# A nanobody interface on gamma-glutamylcyclotransferase

The surface covered by this binder is a largely helical patch, bordered by loops and strands, on a gamma-glutamylcyclotransferase from Microbacteriaceae. The binder is a 118-residue nanobody that meets the patch with its three CDR loops and part of its framework.

Target sequence, possibly one domain of the protein: MLDQPGVDDDAARTTHDVFSFGTLRQGSVQQAIYGGPVPTVPDSLVGWRLTTVRITDPAVIAASGSDEHPGIERSGDPADRVDGGVLTLDDGGLAATDRYESVGYERTSVVLASGREAWIYVPRPGVDA

Starting nanobody: QVQLVEYGGGSVQAGGYLRLSCVASGSIFSINIMGWYRQAPGKERELVASIFRDGSILYADSVKGRFTISRDNAKNTVYLQMNSLKPEDTAVYYCAAFNLNARGGEYWGQGTQVTVSS

The predicted pose of the binder on its target:
Amino acid sequence: MLDQPGVDDDAARTTHDVFSFGTLRQGSVQQAIYGGPVPTVPDSLVGWRLTTVRITDPAVIAASGSDEHPGIERSGDPADRVDGGVLTLDDGGLAATDRYESVGYERTSVVLASGREAWIYVPRPGVDA
Amino acid sequence: QVQLVEYGGGSVQAGGYLRLSCVASGSIFSINIMGWYRQAPGKERELVASIFRDGSILYADSVKGRFTISRDNAKNTVYLQMNSLKPEDTAVYYCAAFNLNARGGEYWGQGTQVTVSS
Repeated sequence: MLDQPGVDDDAARTTHDVFSFGTLRQGSVQQAIYGGPVPTVPDSLVGWRLTTVRITDPAVIAASGSDEHPGIERSGDPADRVDGGVLTLDDGGLAATDRYESVGYERTSVVLASGREAWIYVPRPGVDA
Repeated sequence: QVQLVEYGGGSVQAGGYLRLSCVASGSIFSINIMGWYRQAPGKERELVASIFRDGSILYADSVKGRFTISRDNAKNTVYLQMNSLKPEDTAVYYCAAFNLNARGGEYWGQGTQVTVSS
């Protein structure tokens, strides 16, 4: 019966939530990416843990200057959690975040401890050409 | 660790121009965005312009049409061409670089003085 397209909540407020445990929460970084601060609130990933990814591909090591990249991975253990913050962004903000993260990370969707669906950035296995 | 070295500051008359450059070195793979900030006496440091690794650009409203930021990825160098300079552009200009990793993501140069006289 009710038609969702054009309802105020969805059509007038196309927004994207991005979870960050890192530098996206910093004011100077938000200035450089978004031109100013964006709404940022605390939240957590449950069933995930922080990692260090060892890179063995010589082409990736040469491009990155490192054989270790920070990362995050699903553990499946509800006792594991990563605390961070959620940025609420418009379409342009999400595109800018993709550009910021694109060198080493790719975007995937998760459900946070709050029940909120959000994007996170996980390490790429190598450097794209 | 990333090191930033700025060049090109100085004094000019209003209506003049300057070109700043900032050379990045060290562990630069994770630098996805570089930019220029400025701080006038008694004011907070503010963004002037930023440029992503892919060449996408953001300018502060106060400098649009007068300043041009560019990046040479092969040299890891960012430039700021400042035209039509005004006395209110007088500030210390800082080069900054931001990376993805959680161990610390902000790198700053020492700053270079730009002075625009009436």

Numbering runs sequentially along each chain and follows no antibody scheme. All structures here are computed, and every statement about binding is a prediction drawn from a modeled interface, not a measurement. Each variant is made from, and compared with, the best design so far, called the incumbent.

## The helix face around target Ala32

The first variant, L58E, alters CDR2, where the binder's Leu58 grazes the target from Gln31 to Gly35. It is predicted to diminish binding. The model cannot place this variant reliably, so its contacts are unknown, but a carboxylate may be a poor match for this uncharged, largely nonpolar stretch.

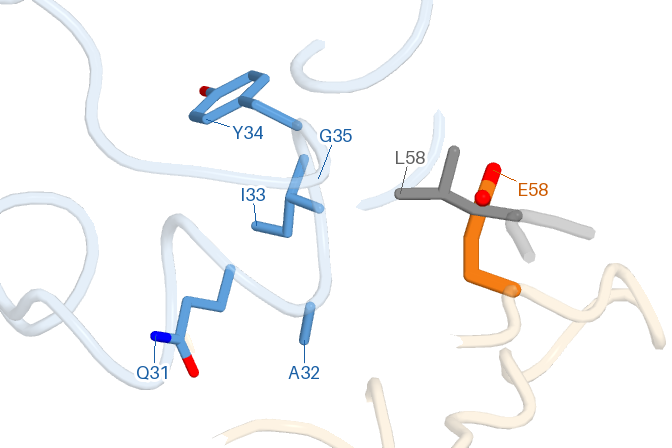
L58E beside target Gln31 to Gly35, with the old side chain in gray, the new one in orange and target residues in blue. Only one of the repeated predictions is pictured each time, with dashes for its possible hydrogen bonds; a bond that most other predictions lack is treated as absent in the text.

In CDR3, N99D replaces an asparagine whose backbone hydrogen-bonds to target Thr23 and Tyr100. Predicted binding is essentially unchanged, and the starting design remains the incumbent. Asp99 keeps the bond to Tyr100 but not to Thr23. Elsewhere, binder Tyr37, Leu47 and Leu58 gain contacts while Ser56 loses its hydrogen bond to target Arg99. Because position 99 binds through its main chain, its side chain may matter relatively little.

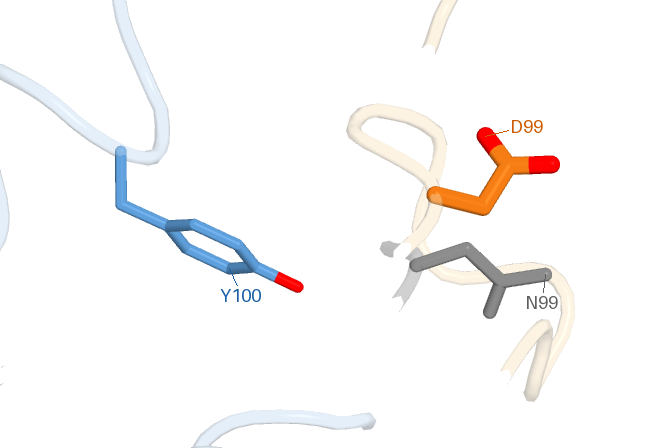
N99D with target Tyr100.

F98Y adds a hydroxyl to the binder's Phe98, which rests against target Ser28, Val29 and Ala32. The result is a large predicted loss, with no dependable pose. A plausible reading is that the ring fits closely against the helix, leaving a hydroxyl neither room nor a partner.

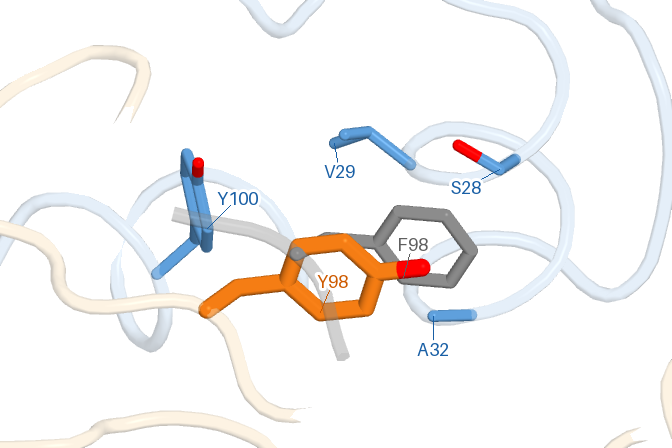
F98Y with target Ser28, Val29, Ala32 and Tyr100.

The next variant pairs L58F with G105Y. Binder Leu58 lightly touches target Gln31 to Gly35, and Gly105 in CDR3 just reaches target Thr23. Together the substitutions are predicted to diminish binding sharply, and the binding mode becomes uncertain. Either new ring could crowd the interface, and their effects cannot be separated.

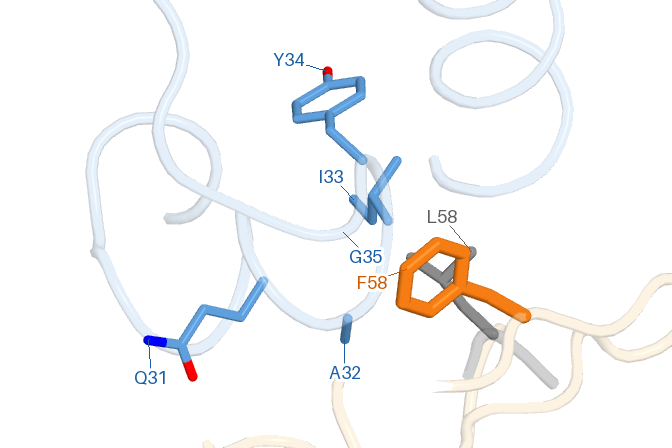
L58F beside target Gln31 to Gly35.

I33M changes the binder's Ile33, a CDR1 residue nestled against target Ala32, Ile33 and Tyr100. A large predicted loss follows, again without a trustworthy pose. Methionine is also hydrophobic, so shape is the likelier issue: a long, flexible chain may not reproduce the compact fit of a branched one.

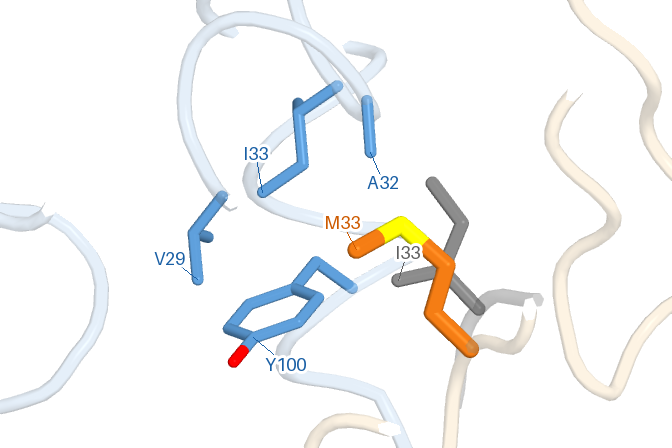
I33M with target Val29, Ala32, Ile33 and Tyr100.

## CDR3 and the neighboring helix face

L100S replaces the binder's Leu100, which lies against target Tyr100, Glu101 and Tyr105. This substitution is predicted to boost binding greatly, and the variant becomes the incumbent. Of those contacts, Ser100 retains only the one with Tyr100, so more packing does not explain the gain. A polar side chain probably suits the neighborhood of Glu101 better than leucine, and a small one may let the loop settle.

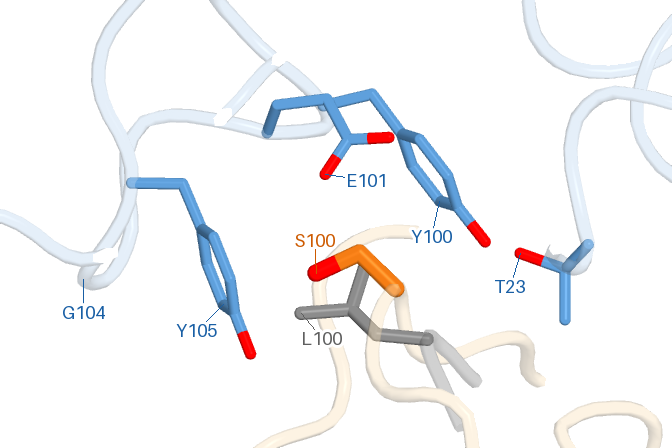
L100S with target Thr23, Tyr100, Glu101, Gly104 and Tyr105.

On this background, L58A shortens the binder's Leu58, which now leans on target Tyr34 and Gly35. Predicted binding falls steeply. Ala58 makes no lasting contact with the target, which suggests that leucine provides useful nonpolar cover at this edge, modest as its contacts appear.

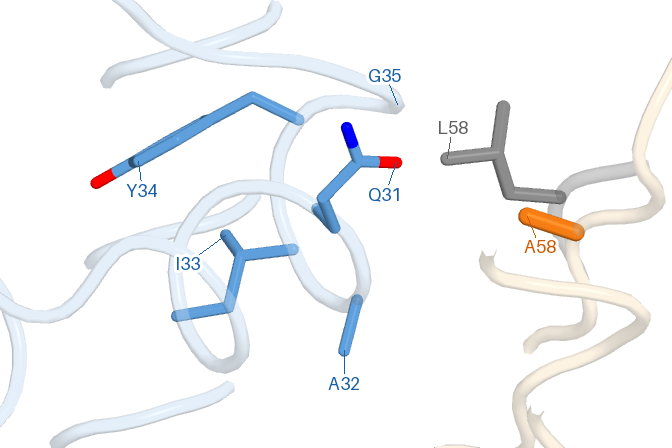
L58A beside target Gln31 to Gly35.

F98L and N101S come together in CDR3. The binder's Phe98 sits on target Ser28, Val29 and Ala32, while Asn101 brushes Pro70 and Tyr105. The pair gives a predicted loss. Leu98 only skims the helix and Tyr100, and Ser101 only skims Thr23. New hydrogen bonds from binder Leu47 to target Gln31 and from binder Glu106 to target Ser28 do not compensate. Looser packing at position 98 is a reasonable suspect, although neither substitution is tested alone.

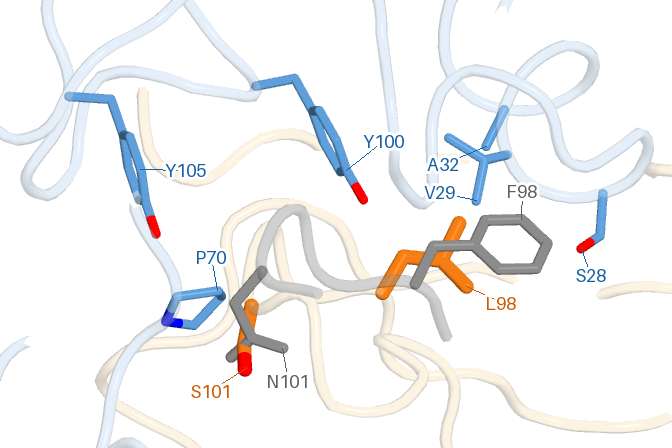
F98L and N101S with target Ser28, Val29, Ala32, Pro70, Tyr100 and Tyr105.

Another variant combines F29W, at a CDR1 phenylalanine touching target Ala63, with S100N, at the serine touching target Tyr100. The prediction is neutral, and neither is retained. Trp29 stays on Ala63, while Asn100 contacts Tyr100 and hydrogen-bonds to Glu101, including its backbone. Asparagine appears to suit this polar site, but the added bonds bring no net advantage in this pairing.

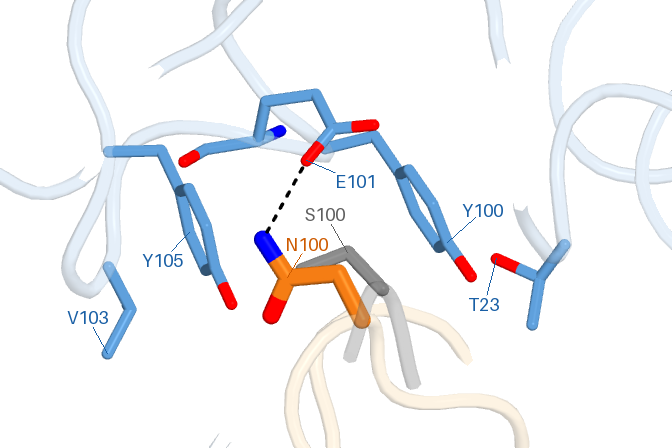
S100N with target Thr23, Tyr100, Glu101, Val103 and Tyr105.

S100Q and N101M lengthen adjacent binder residues, of which Ser100 contacts target Tyr100 and Asn101 grazes Pro70 and Tyr105. Predicted binding holds level, so the incumbent stands. Gln100 spreads over Tyr100, Glu101 and Tyr105, and Met101 reaches Ser64, His69 and Tyr105. Glutamine touches the same residues as the original leucine without an evident penalty, hinting that polarity matters here as well as size.

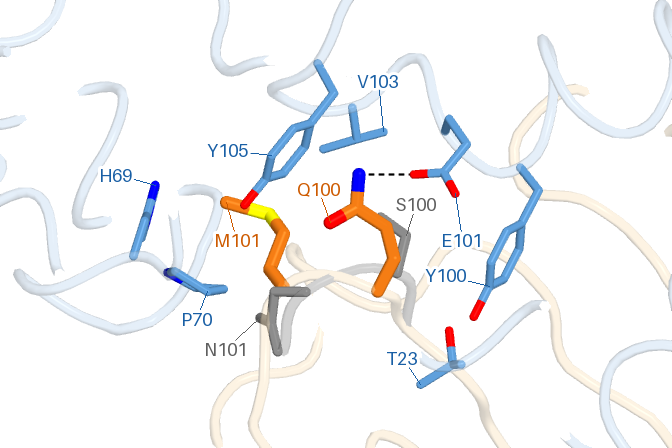
S100Q and N101M with target Thr23, His69, Pro70, Tyr100, Glu101, Val103 and Tyr105.

N101R alone replaces the same binder asparagine, with its faint contacts to target Pro70 and Tyr105. There is no appreciable predicted change, and the substitution is set aside. Arg101 lies along His69 and Tyr105 and hydrogen-bonds to the backbone of Glu101 and Val103. The cost of ordering and desolvating a long, charged side chain may cancel what those contacts offer.

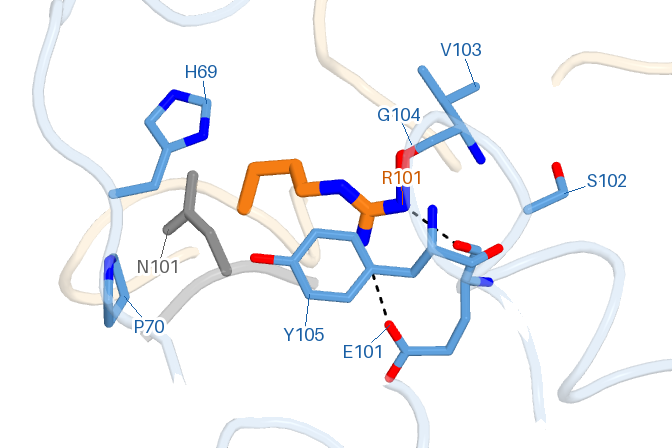
N101R with target His69, Pro70 and Glu101 to Tyr105.

## The loops around target Arg99 and Tyr100

N32G and S56V alter CDR1 and CDR2 together. Binder Asn32 contacts target Tyr100 and hydrogen-bonds to its backbone, whereas Ser56 only just meets target Arg99. The outcome is a predicted gain, and both substitutions join L100S in the incumbent. Gly32 loses the hydrogen bond and scarcely reaches Tyr100, but Val56 packs against Arg99, and binder Asp54 now forms a salt bridge with that arginine. Nonpolar support for the arginine's stem and an acid at its tip could explain the gain, though glycine's flexibility may also contribute.

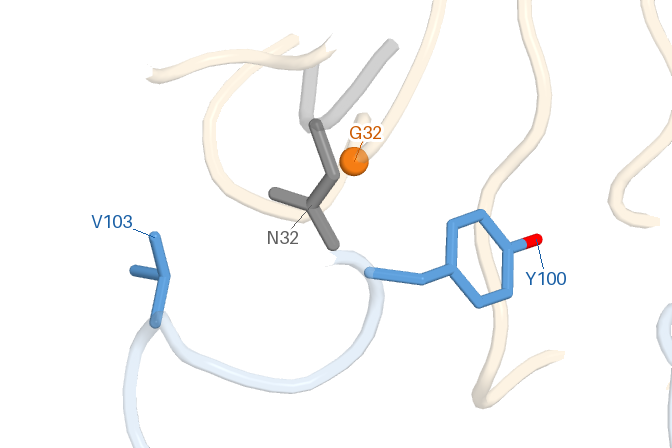
N32G with target Tyr100 and Val103.

The following variant carries R53P and S100T. In the incumbent, binder Arg53 rests on target Val103, and Ser100 contacts Tyr100 and hydrogen-bonds to Glu101. The combination is predicted to diminish binding. Pro53 has no persistent target contact, and Thr100 touches Tyr100, Glu101 and Tyr105 without the hydrogen bond. Either loss could be responsible, as could proline's constraint on the CDR2 backbone.

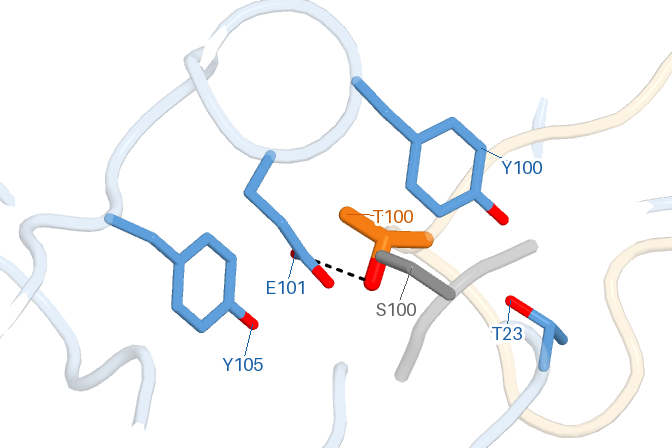
S100T with target Thr23, Tyr100, Glu101 and Tyr105.

I28S accompanies S100F, changing a binder isoleucine that brushes target Ala63 and the serine that engages target Tyr100 and Glu101. This pair brings a predicted loss. Ser28 falls out of steady contact, Phe100 lies against Ser64, Tyr100 and Val103, and binder Arg53 leaves Val103. The ring cannot replace the hydrogen bond to Glu101 and may displace its neighbors, but the substitution at position 28 could share the blame.

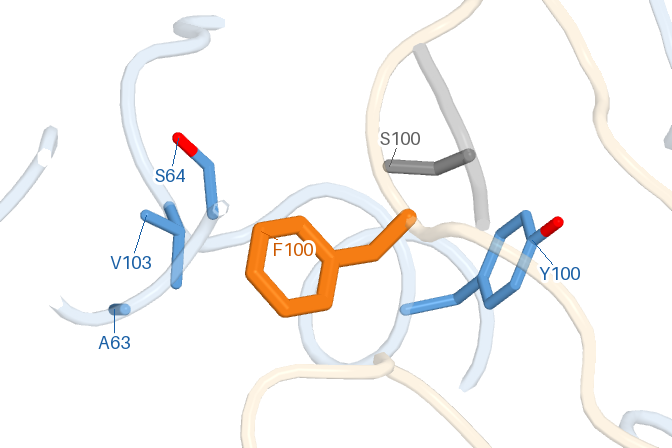
S100F with target Ala63, Ser64, Tyr100 and Val103, the old binder superimposed on the new pose.

D54E lengthens the binder aspartate that is salt-bridged to target Arg99, while N99R replaces a binder asparagine now only loosely touching target Thr23 and Tyr100. Together they are predicted to boost binding, and both enter the incumbent. Glu54 preserves the salt bridge, and the binder's new Arg99 makes backbone hydrogen bonds to Thr23 and Tyr100. Binder Ile28 also gains a main-chain bond to target Ser64, while binder Asn101 contacts Phe21 and bonds to the backbone of Tyr121. These scattered changes suggest a better seating of the loops, which cannot be credited to either substitution alone.

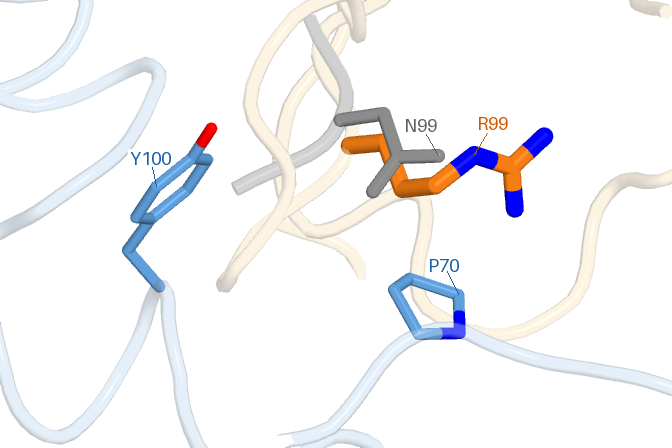
N99R with target Pro70 and Tyr100.

## The rim and the CDR3 loop

S30G removes a binder side chain that grazes target Val103 and Tyr105, and E106V replaces a binder glutamate lying against target Gln26. A predicted loss results. Gly30 has no stable contact, and Val106 shifts to Thr23. Hydrogen bonds also disappear from binder Ile28, Ser100 and Arg103 to target Ser64, Glu101 and Phe21, respectively. The pair seems to unsettle the loops well beyond the substituted sites.

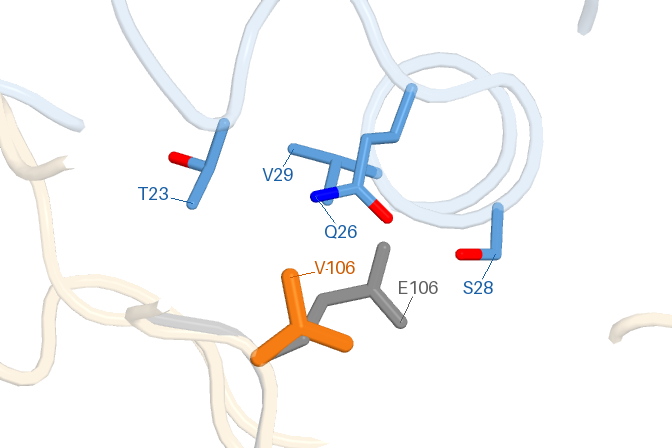
E106V with target Thr23, Gln26, Ser28 and Val29.

E106V is next combined with L58K. Binder Glu106 starts against target Gln26, and Leu58 lightly touches Gln31, Ala32, Tyr34 and Gly35. This variant is also predicted to diminish binding. Lys58 lies on target Ile33 and Tyr34, and Val106 on Thr23 and Gln26. Binder Ile28 and Arg103 again lose their hydrogen bonds to Ser64 and Phe21, although Arg103 also escapes the like charge of target Arg25. The recurring losses cast suspicion on E106V, but every other replacement of Leu58 also occurs in a design predicted to bind less well.

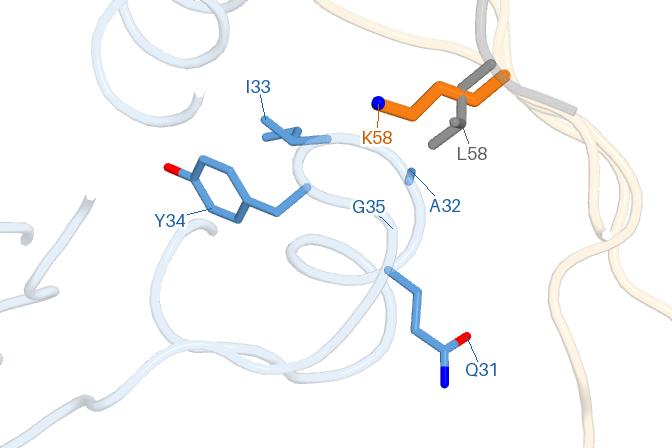
L58K beside target Gln31 to Gly35.

S100Y replaces the binder serine that contacts, and hydrogen-bonds with, target Tyr100 and Glu101. The substitution gives a predicted loss. The new tyrosine lies against target Tyr100, Glu101 and Tyr105 and bonds to the backbone of Val103, but serine's hydrogen bonds are gone. So are those from binder Ile28 to target Ser64 and from binder Asn101 to target Tyr121. The ring probably takes up space the loops need, and its hydroxyl sits too far out to stand in for serine's.

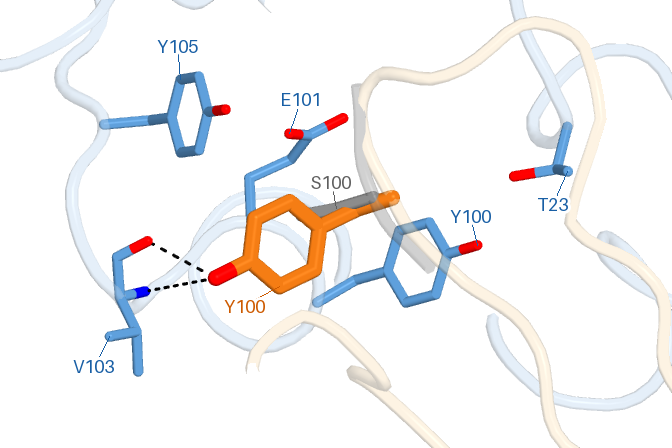
S100Y with target Thr23, Tyr100, Glu101, Val103 and Tyr105.

## The whole interface

The best design overall carries N32G, D54E, S56V, N99R and L100S. It is predicted to bind far more strongly than the starting nanobody, and its interface is modeled with confidence.

Final nanobody: QVQLVEYGGGSVQAGGYLRLSCVASGSIFSIGIMGWYRQAPGKERELVASIFREGVILYADSVKGRFTISRDNAKNTVYLQMNSLKPEDTAVYYCAAFRSNARGGEYWGQGTQVTVSS

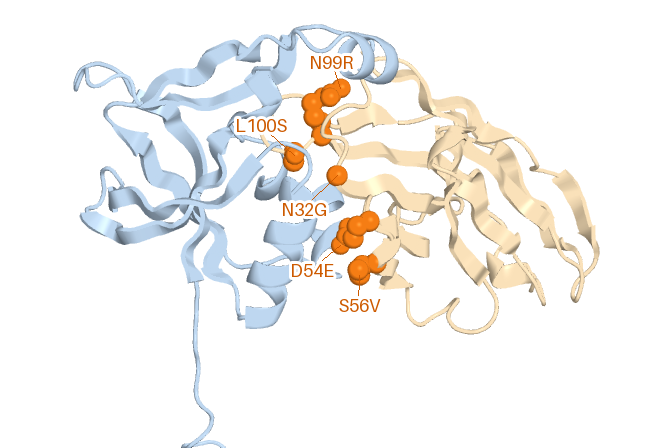
The final complex, with the target in pale blue, the binder in pale orange and side chains that differ from the start as orange spheres.

The predictions favor a closely fitted nonpolar center. Binder Ile33 and Phe98 cover the surface formed by target Val29, Ala32, Ile33 and Tyr100, and even the conservative I33M and F98Y bring large predicted losses. Leucine remains the preferred residue at binder position 58, where glutamate and alanine fare poorly alone, as do phenylalanine and lysine in combinations. Binder Tyr37, Leu47, Ser50, Phe52 and Trp108 complete this face, though their importance is untested.

Beside target Tyr100 and Glu101, the predictions favor a small polar residue at binder position 100. Serine provides the one gain traceable to a single substitution, asparagine and glutamine appear tolerated, and leucine and aromatic rings are best avoided. Target Arg99 is well matched by an acid at binder position 54 and valine at 56, although their gains come paired with arginine at 99 and glycine at 32, respectively.

At the rim, the favored design keeps binder Ile28, Ser30, Arg53 and Glu106, each supported only by paired substitutions. Longer side chains at position 101 add contacts without predicted benefit. Overall, the predictions favor side chains that fit the helix face closely and preserve the loops' backbone hydrogen bonds to the target, and offer little reward for bulk that merely touches more of it.